The target was a PCC domain-containing protein from Cyanophyceae.

Target sequence: MKGTSDDRRDPPTASSLARGGSAQELEAMAKADPRLWGFIVCGIGSLESAVLRFADQAEAVLLTGPQEVVSMAGSVSCDGAHLHLVVADAVERTRGGQLCHGSRVRTTMEMLLMCPEGWALGRERDPATGHLELTISPSLPRRPPLPGSPG

Starting minibinder sequence: FFLLLLIINGENYDSKLKKAKKELEKKLEKNKKEGIIKDFEVNYAGFQGKNKKYLFFLFIAKIIAPDGIPWYVHALVKMKKNGKVEEFFIWQF

Predicted complex (target, then binder):
């Protein structure tokens, strides 16, 4: 089988990711507000399919069909999301790996984010390892709310 | 630290999301005309959820203060099923 004709590896378009691309949506929120960063304490949900990178693999794998997100952990910042999750498919196979782009939400994803105050997280490529590594820096201070806003 | 519940909803409400964005931009433009803010840019828009009466849309906007320093607000727009915007909730973390 030649890999050049495998439709499972086609990247999603920007328009097809506008809703339900879980990693892309988190990154969009964090890019829209750089103080929106932190650690995913827990997460559950469902995906239309899952794109996971497994241990010691350079390429992500498309897991076709609905996936139940049993657990999720990781971090999110304006520099990107780094998420590991466990999914279960319709025939009860359970797989765990790093969540890659293209994993669209089927119904909902619900996540609890813990955001440290006064600090911002990011990711920078470490030249020694070639991997994105966590960085920490001071964050911008809060400002007064707009008139007519809640607290 | 603080804790934030994040919800990503896969349901498509694109036309009403667009209407909700326009109504939020109208409110922010009024704030700009009143001198409360110097400028704004909506950087995120998404459907959050619904109940029996309402749809809820989340926006994130970059605000330029009169002193020129940026800050960020989050806005939840509460819209009736018929498309009428009923309420804005705007905050920052």
């Amino acid at each position: 089988m030649k890999g050049t004709s495998d439709d499972r590896r086609d990247p999603p378009t920007a328009s097809s990711l506008a809703r339900g691309g879980s990693a892309q949506e988190l990154e969009a929120m964090a890019k829209a507000d750089p103080r929106l960063w932190g650690f995913i304490v827990c997460g559950i949900g469902s995906l239309e399919s899952a794109v996971l990178r497994f241990a010691d693999q350079a390429e992500a794998v498309l897991l076709t069909g609905p996936q139940e997100v049993v657990s999720m952990a990781g971090s999110v910042s304006c520099d990107g999301a780094h998420l590991h999750l466990v999914v279960a498919d319709a025939v009860e196979r359970t797989r765990g790996g790093q969540l890659c782009h293209g994993s669209r939400v089927r119904t909902t994803m619900e996540m609890l984010l813990m955001c440290p105050e006064g600090w911002a997280l990011g990711r920078e490529r470490d030249p020694a390892t070639g991997h994105l590594e966590l960085t920490i820096s001071p964050s911008l201070p809060r400002r007064p709310p707009l008139p007519g806003s809640p607290g | 630290f603080f804790l934030l519940l994040l919800i990503i909803n896969g349901e498509n409400y694109d036309s009403k999301l667009k209407k909700a964005k326009k109504e939020l931009e109208k409110k922010l433009e009024k704030n700009k005309k009143e001198g409360i803010i110097k400028d704004f840019e909506v950087n995120y828009a998404g459907f959050q959820g619904k109940n029996k009466k309402y749809l809820f849309f989340l926006f994130i906007a970059k605000i330029i203060a009169p002193d020129g320093i940026p800050w960020y607000v989050h806005a939840l727009v509460k819209m009736k099923k018929n498309g009428k915007v009923e309420e804005f909730f705007i905050w920052q973390f």

All effects on binding were inferred from computed structures of the complex and assessments of their interfaces, rather than measured.

## Trial 1: L6V/F93P

L6V/F93P made predicted binding much stronger than in the starting design, and the variant became the current lead. In the binder's first strand, V6 kept the backbone hydrogen bond to target M111 and exchanged contact with L113 for M29. Valine favors strand conformations, which may have helped, although the two changes were not separated. Terminal P93 preserved the backbone hydrogen bonds to target R35 and R142.

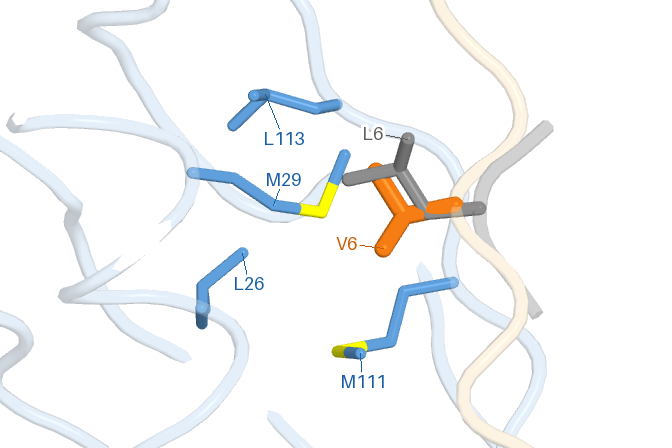
L6V beside target M29, M111 and L113, with the old side chain gray, the new one orange and target residues blue. Only one of the repeated predictions is pictured each time, with dashes for its possible hydrogen bonds; the text follows the consensus of the predictions, so the two can differ.

## Trial 2: L4F/N12M

L4F/N12M ranked worse than the current lead. First-strand F4 retained contact with target L36 and added packing against L113, while loop residue M12 rested against target R19, which asparagine had only grazed. The binder's Q92, however, lost its backbone hydrogen bond to target R142, possibly offsetting the added packing.

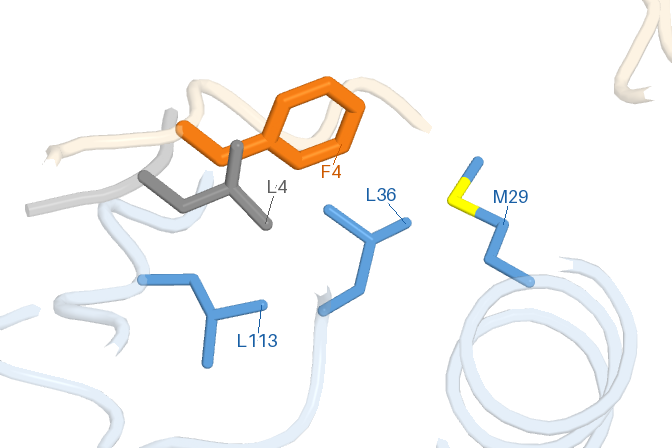
L4F with target M29, L36 and L113.

## Trial 3: I8F/N12W

Predicted binding was reduced by I8F/N12W. First-strand I8 had lain against target S22, E25, V105 and M111; phenylalanine lost V105 but reached L26, M29 and M109. W12 leaned on target R19. Distant contacts with target R35, R142 and R143 were altered or lost, suggesting that the extra bulk carried a cost elsewhere.

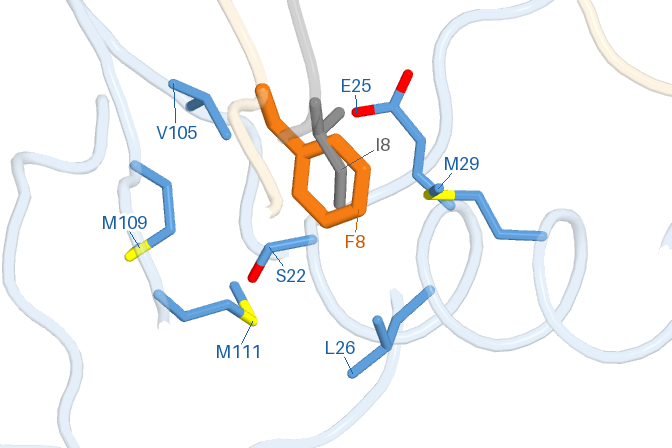
I8F among target S22, E25, L26, M29, V105 and M111.

## Trial 4: Y44L/A65W

With Y44L/A65W, the modelled interface deteriorated sharply. In the second strand, Y44 had hydrogen-bonded to target E25 and covered A28 and M29 on the same helix, whereas third-strand A65 had scarcely reached target R143. The variant could not be placed reliably. Leucine lacks the hydroxyl needed for that bond, but the bulky tryptophan may also have contributed.

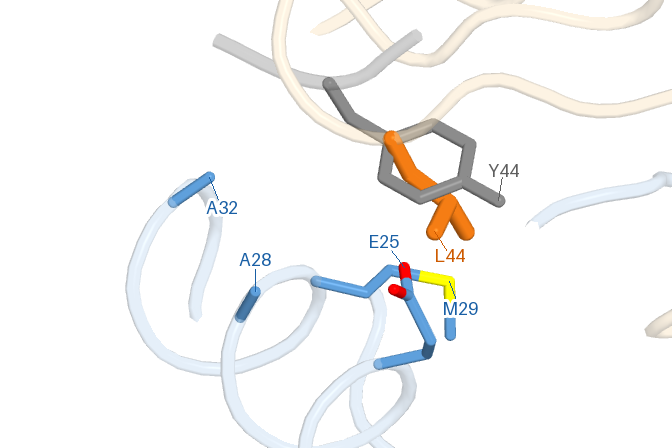
Y44L beside target E25, A28, M29 and A32.

## Trial 5: I8H/W71V

I8H/W71V was predicted to be severely damaging, and no dependable binding arrangement emerged. Histidine introduced a polar ring where I8 had met the hydrophobic V105 and M111 of the target. In the fourth strand, valine removed the broad surface that W71 had presented to target R143 and L146. Either change could have been responsible.

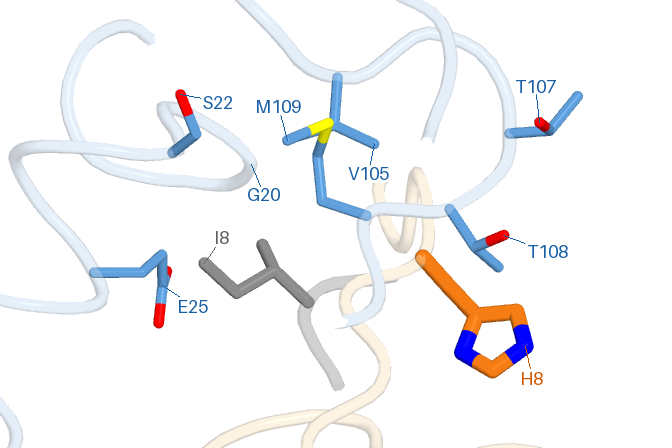
I8H laid onto the earlier design's pose, near target S22, E25, V105 and M109.

## Trial 6: I8L/N12D

Predicted binding was weaker with I8L/N12D. L8 retained the contacts of isoleucine and added packing against target M109, while D12 formed a salt bridge with target R19. These apparently favorable contacts did not explain the decline.

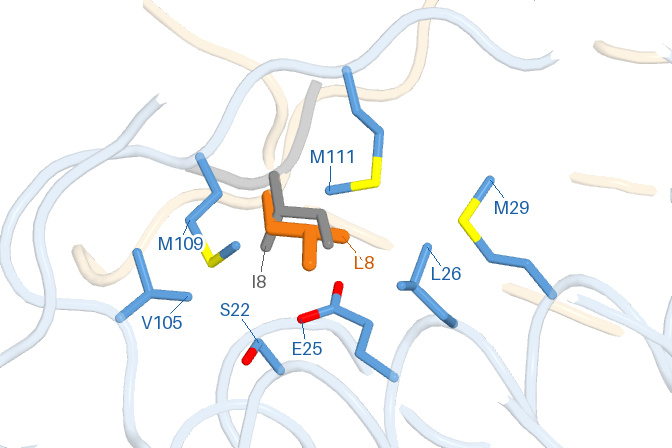
I8L among target S22, E25, V105, M109 and M111.

## Trial 7: V6L/A65E

The V6L/A65E variant ranked worse. Restoring leucine shifted side-chain contact from target M111 to L113, and binder F2 lost contact with target L36. Like alanine, E65 only brushed target R143, forming no salt bridge despite its opposite charge. The result was consistent with a preference for valine at position 6, although the glutamate may have had its own cost.

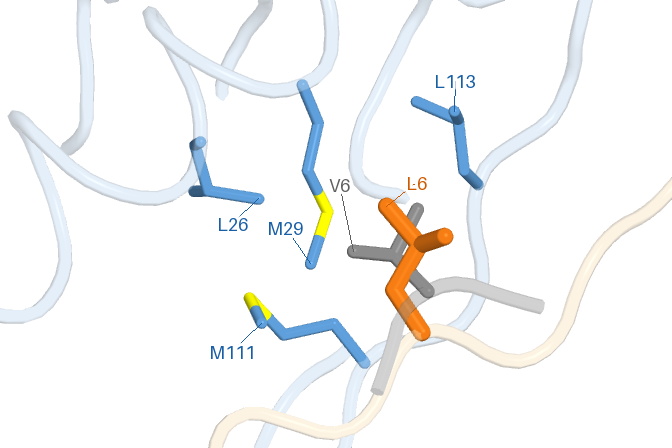
V6L beside target L26, M29, M111 and L113.

## Trial 8: D67N/H74Y

D67N/H74Y greatly reduced predicted binding. Neutralizing loop residue D67 removed its salt bridge to target R143. In the fourth strand, Y74 still hydrogen-bonded to target D33 but lost the contact histidine had made with L36, and binder L4 also parted from that leucine. Both the missing charge pair and the diminished hydrophobic packing were plausible causes.

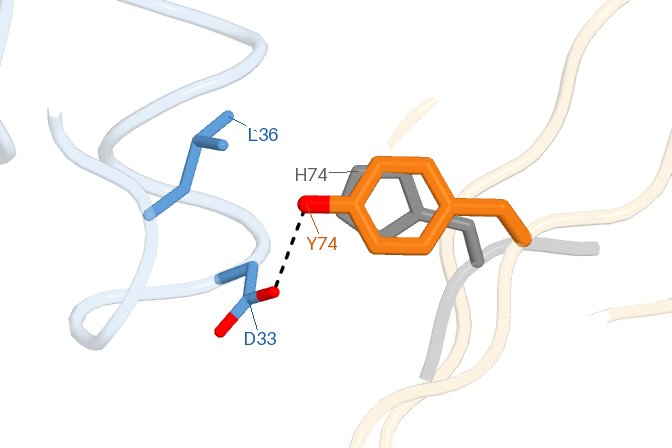
H74Y with target D33 and L36.

## Trial 9: Y44M/I60T

Y44M/I60T ranked far worse, and its position on the target was uncertain. Y44 and third-strand I60 had together covered target A28, M29, A32 and D33. Methionine could not replace the tyrosine's hydrogen bond to target E25, and threonine offered less hydrophobic surface than isoleucine, so the pair probably undermined the fit against this helix.

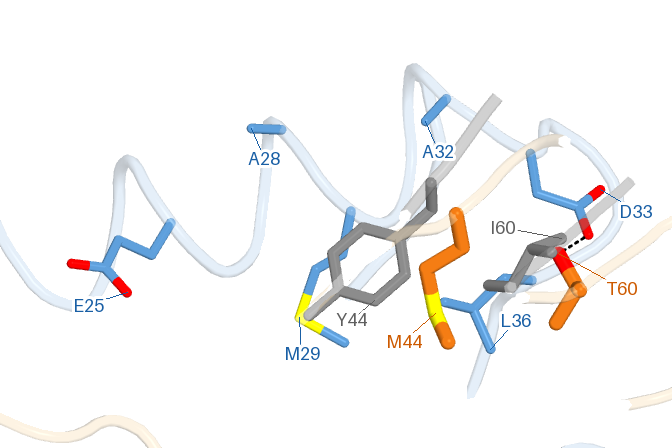
Y44M/I60T facing target E25, A28, M29, A32 and D33.

## Trial 10: K27M/I60L

Predicted binding was much weaker after K27M/I60L. On the binder's helix, K27 had lightly touched target G148, whereas M27 found no stable partner. L60 remained against target M29 and A32 but no longer met D33. These small differences, accompanied by new contacts elsewhere, did not account for so large a decline.

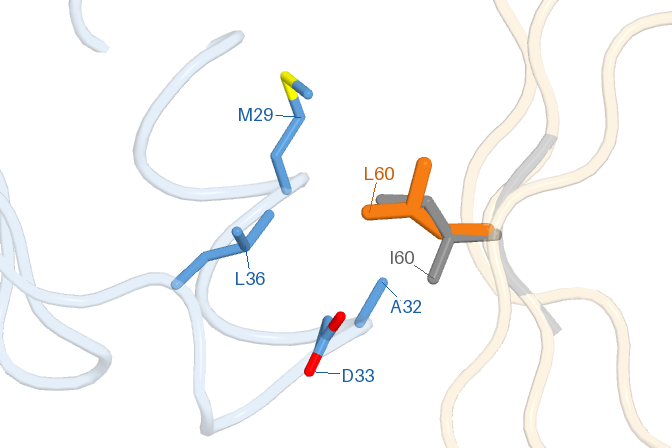
I60L near target M29, A32 and D33, with the old binder laid onto the new pose.

## Trial 11: K27M/E87L

K27M/E87L improved the modelled interface, and both changes entered the current lead. This time M27 settled against target G148, while fifth-strand L87 met target P150, where glutamate had made no lasting contact. Binder N31 also gained a hydrogen bond to the backbone of target P147, and binder I69 reached target L140. Nonpolar side chains plausibly suited this proline-rich tail. Since K27M had also appeared in the much poorer preceding variant, any benefit from it seemed to depend on its companion.

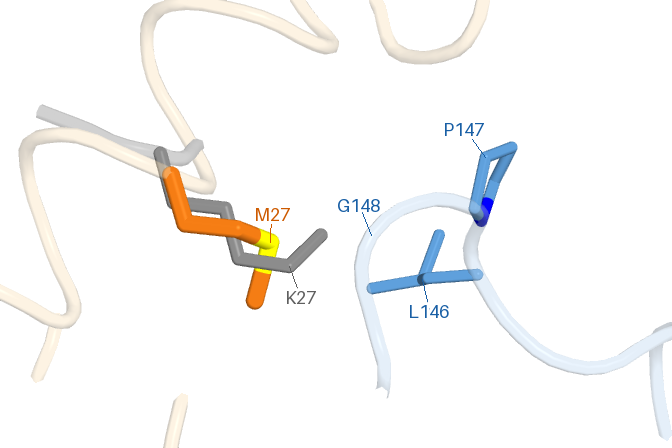
K27M alongside target L146, P147 and G148.

## Trial 12: N12L/D67Y

Against the updated lead, N12L/D67Y was predicted to be highly damaging. Neither new loop residue engaged the target consistently, so the marginal contact with target R19 and the salt bridge to R143 both disappeared. A second large decline on replacing D67 suggested that its charge mattered, although neither trial changed it alone.

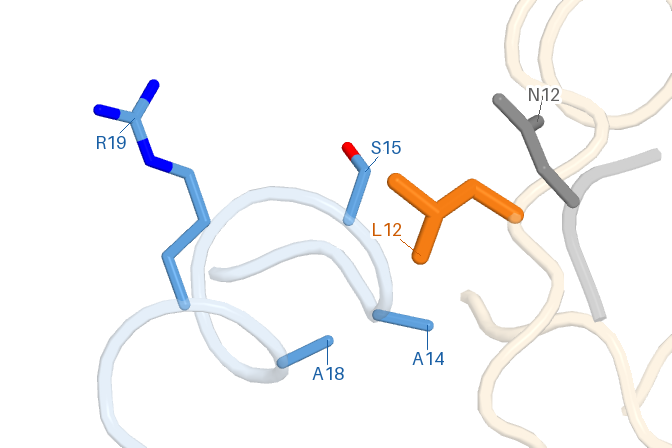
N12L near target A14, S15, A18 and R19.

## Trial 13: L4V/L58Y

L4V/L58Y strengthened predicted binding and was carried forward. V4 gave up side-chain packing against target L36 and L113 but kept the backbone hydrogen bond to L113. In the third strand, Y58 lay against target M29, which leucine had hardly reached. Aromatic rings pair well with methionine, and valine suits a strand, so either change may have supplied the gain.

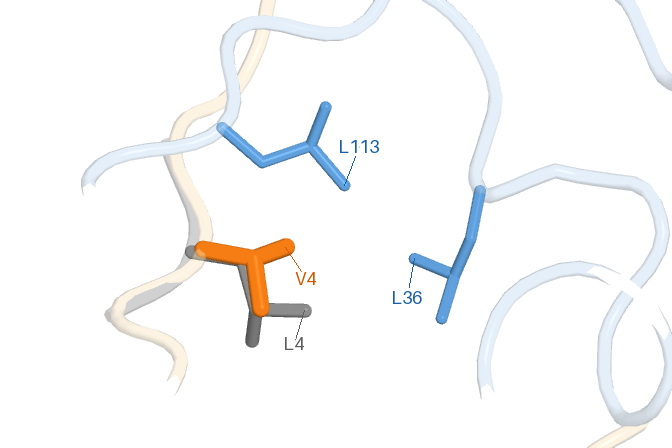
L4V beside target L36 and L113.

## Trial 14: I8N/I69K

The modelled interface deteriorated greatly with I8N/I69K. N8 hydrogen-bonded to target T108 but lost the isoleucine's packing and its backbone bond to target M109. Fourth-strand K69 left target L140 and only skimmed the like-charged R143. The binder shifted, with its F1 replacing F2 as the backbone partner of target C115, suggesting that one or both isoleucines had helped hold it in register.

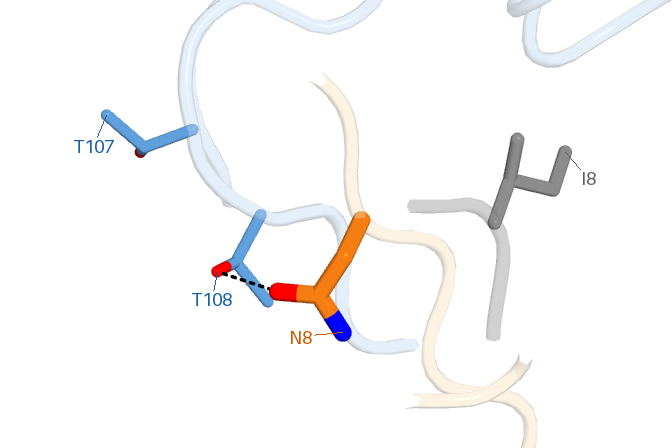
I8N near target T107 and T108, with the old binder laid onto the new pose.

## Trial 15: I60L/I69L

Predicted binding was essentially unchanged by I60L/I69L, and the current lead was retained. L60 still contacted target M29 and A32, and L69 still met target L140, as might be expected of hydrophobic side chains of equal size. This tolerance cautioned against blaming I60L alone for the decline in trial 10.

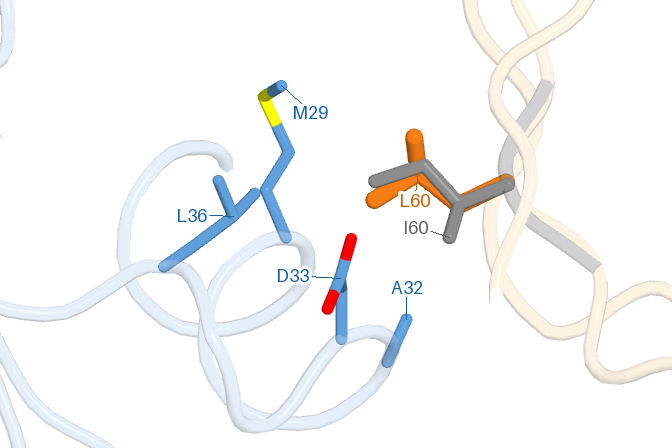
I60L with target M29, A32, D33 and L36.

## Trial 16: N43F/E86W

N43F/E86W ranked worse than the current lead. Second-strand F43 touched target A32 just as asparagine had, and position 86 in the fifth strand had no persistent target contact before or after. The changes may have exposed hydrophobic surface for no return, but the contacts offered no clear cause.

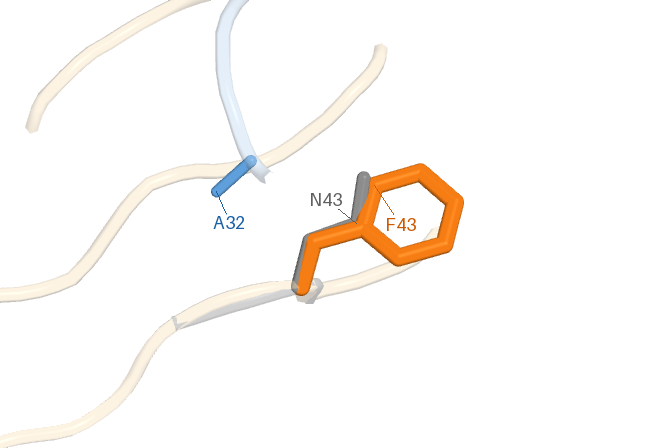
N43F beside target A32.

## The resulting design and the target's preferences

The best design overall came from trial 13. It carried L4V/L6V/K27M/L58Y/E87L/F93P and ranked far better than the starting design.

Final sequence: FFLVLVIINGENYDSKLKKAKKELEKMLEKNKKEGIIKDFEVNYAGFQGKNKKYLFFYFIAKIIAPDGIPWYVHALVKMKKNGKVELFFIWQP

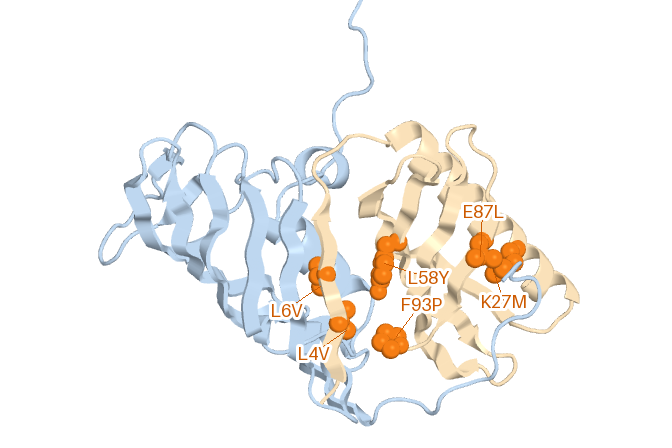
The final complex, with the target pale blue, the binder pale orange and side chains that differ from the start as orange spheres.

The predictions favored a binder whose first strand and adjoining loop paired with the target, through backbone hydrogen bonds from positions 2, 4, 6, 8 and 10 to target C115, L113, M111, M109 and T107, respectively. Compact, β-branched hydrophobic residues fared best here: valine at 4 and 6 and isoleucine at 8. Against the target's helix, the favored residues were Y44, with its hydroxyl bonded to target E25, an aromatic Y58 beside target M29, and an aliphatic side chain at 60. Nearby, binder H74 combined a hydrogen bond to target D33 with contact to L36.

Along the target's tail, the predictions favored an acidic binder residue at 67 opposite R143, together with nonpolar surfaces at binder positions 27, 69, 71 and 87. They disfavored variants that replaced binder I8, Y44 or D67, and did not reward enlarging N12, giving it a negative charge, or adding aromatic bulk at 43 and 86. Because every trial combined two changes, these preferences for individual positions remained inferences.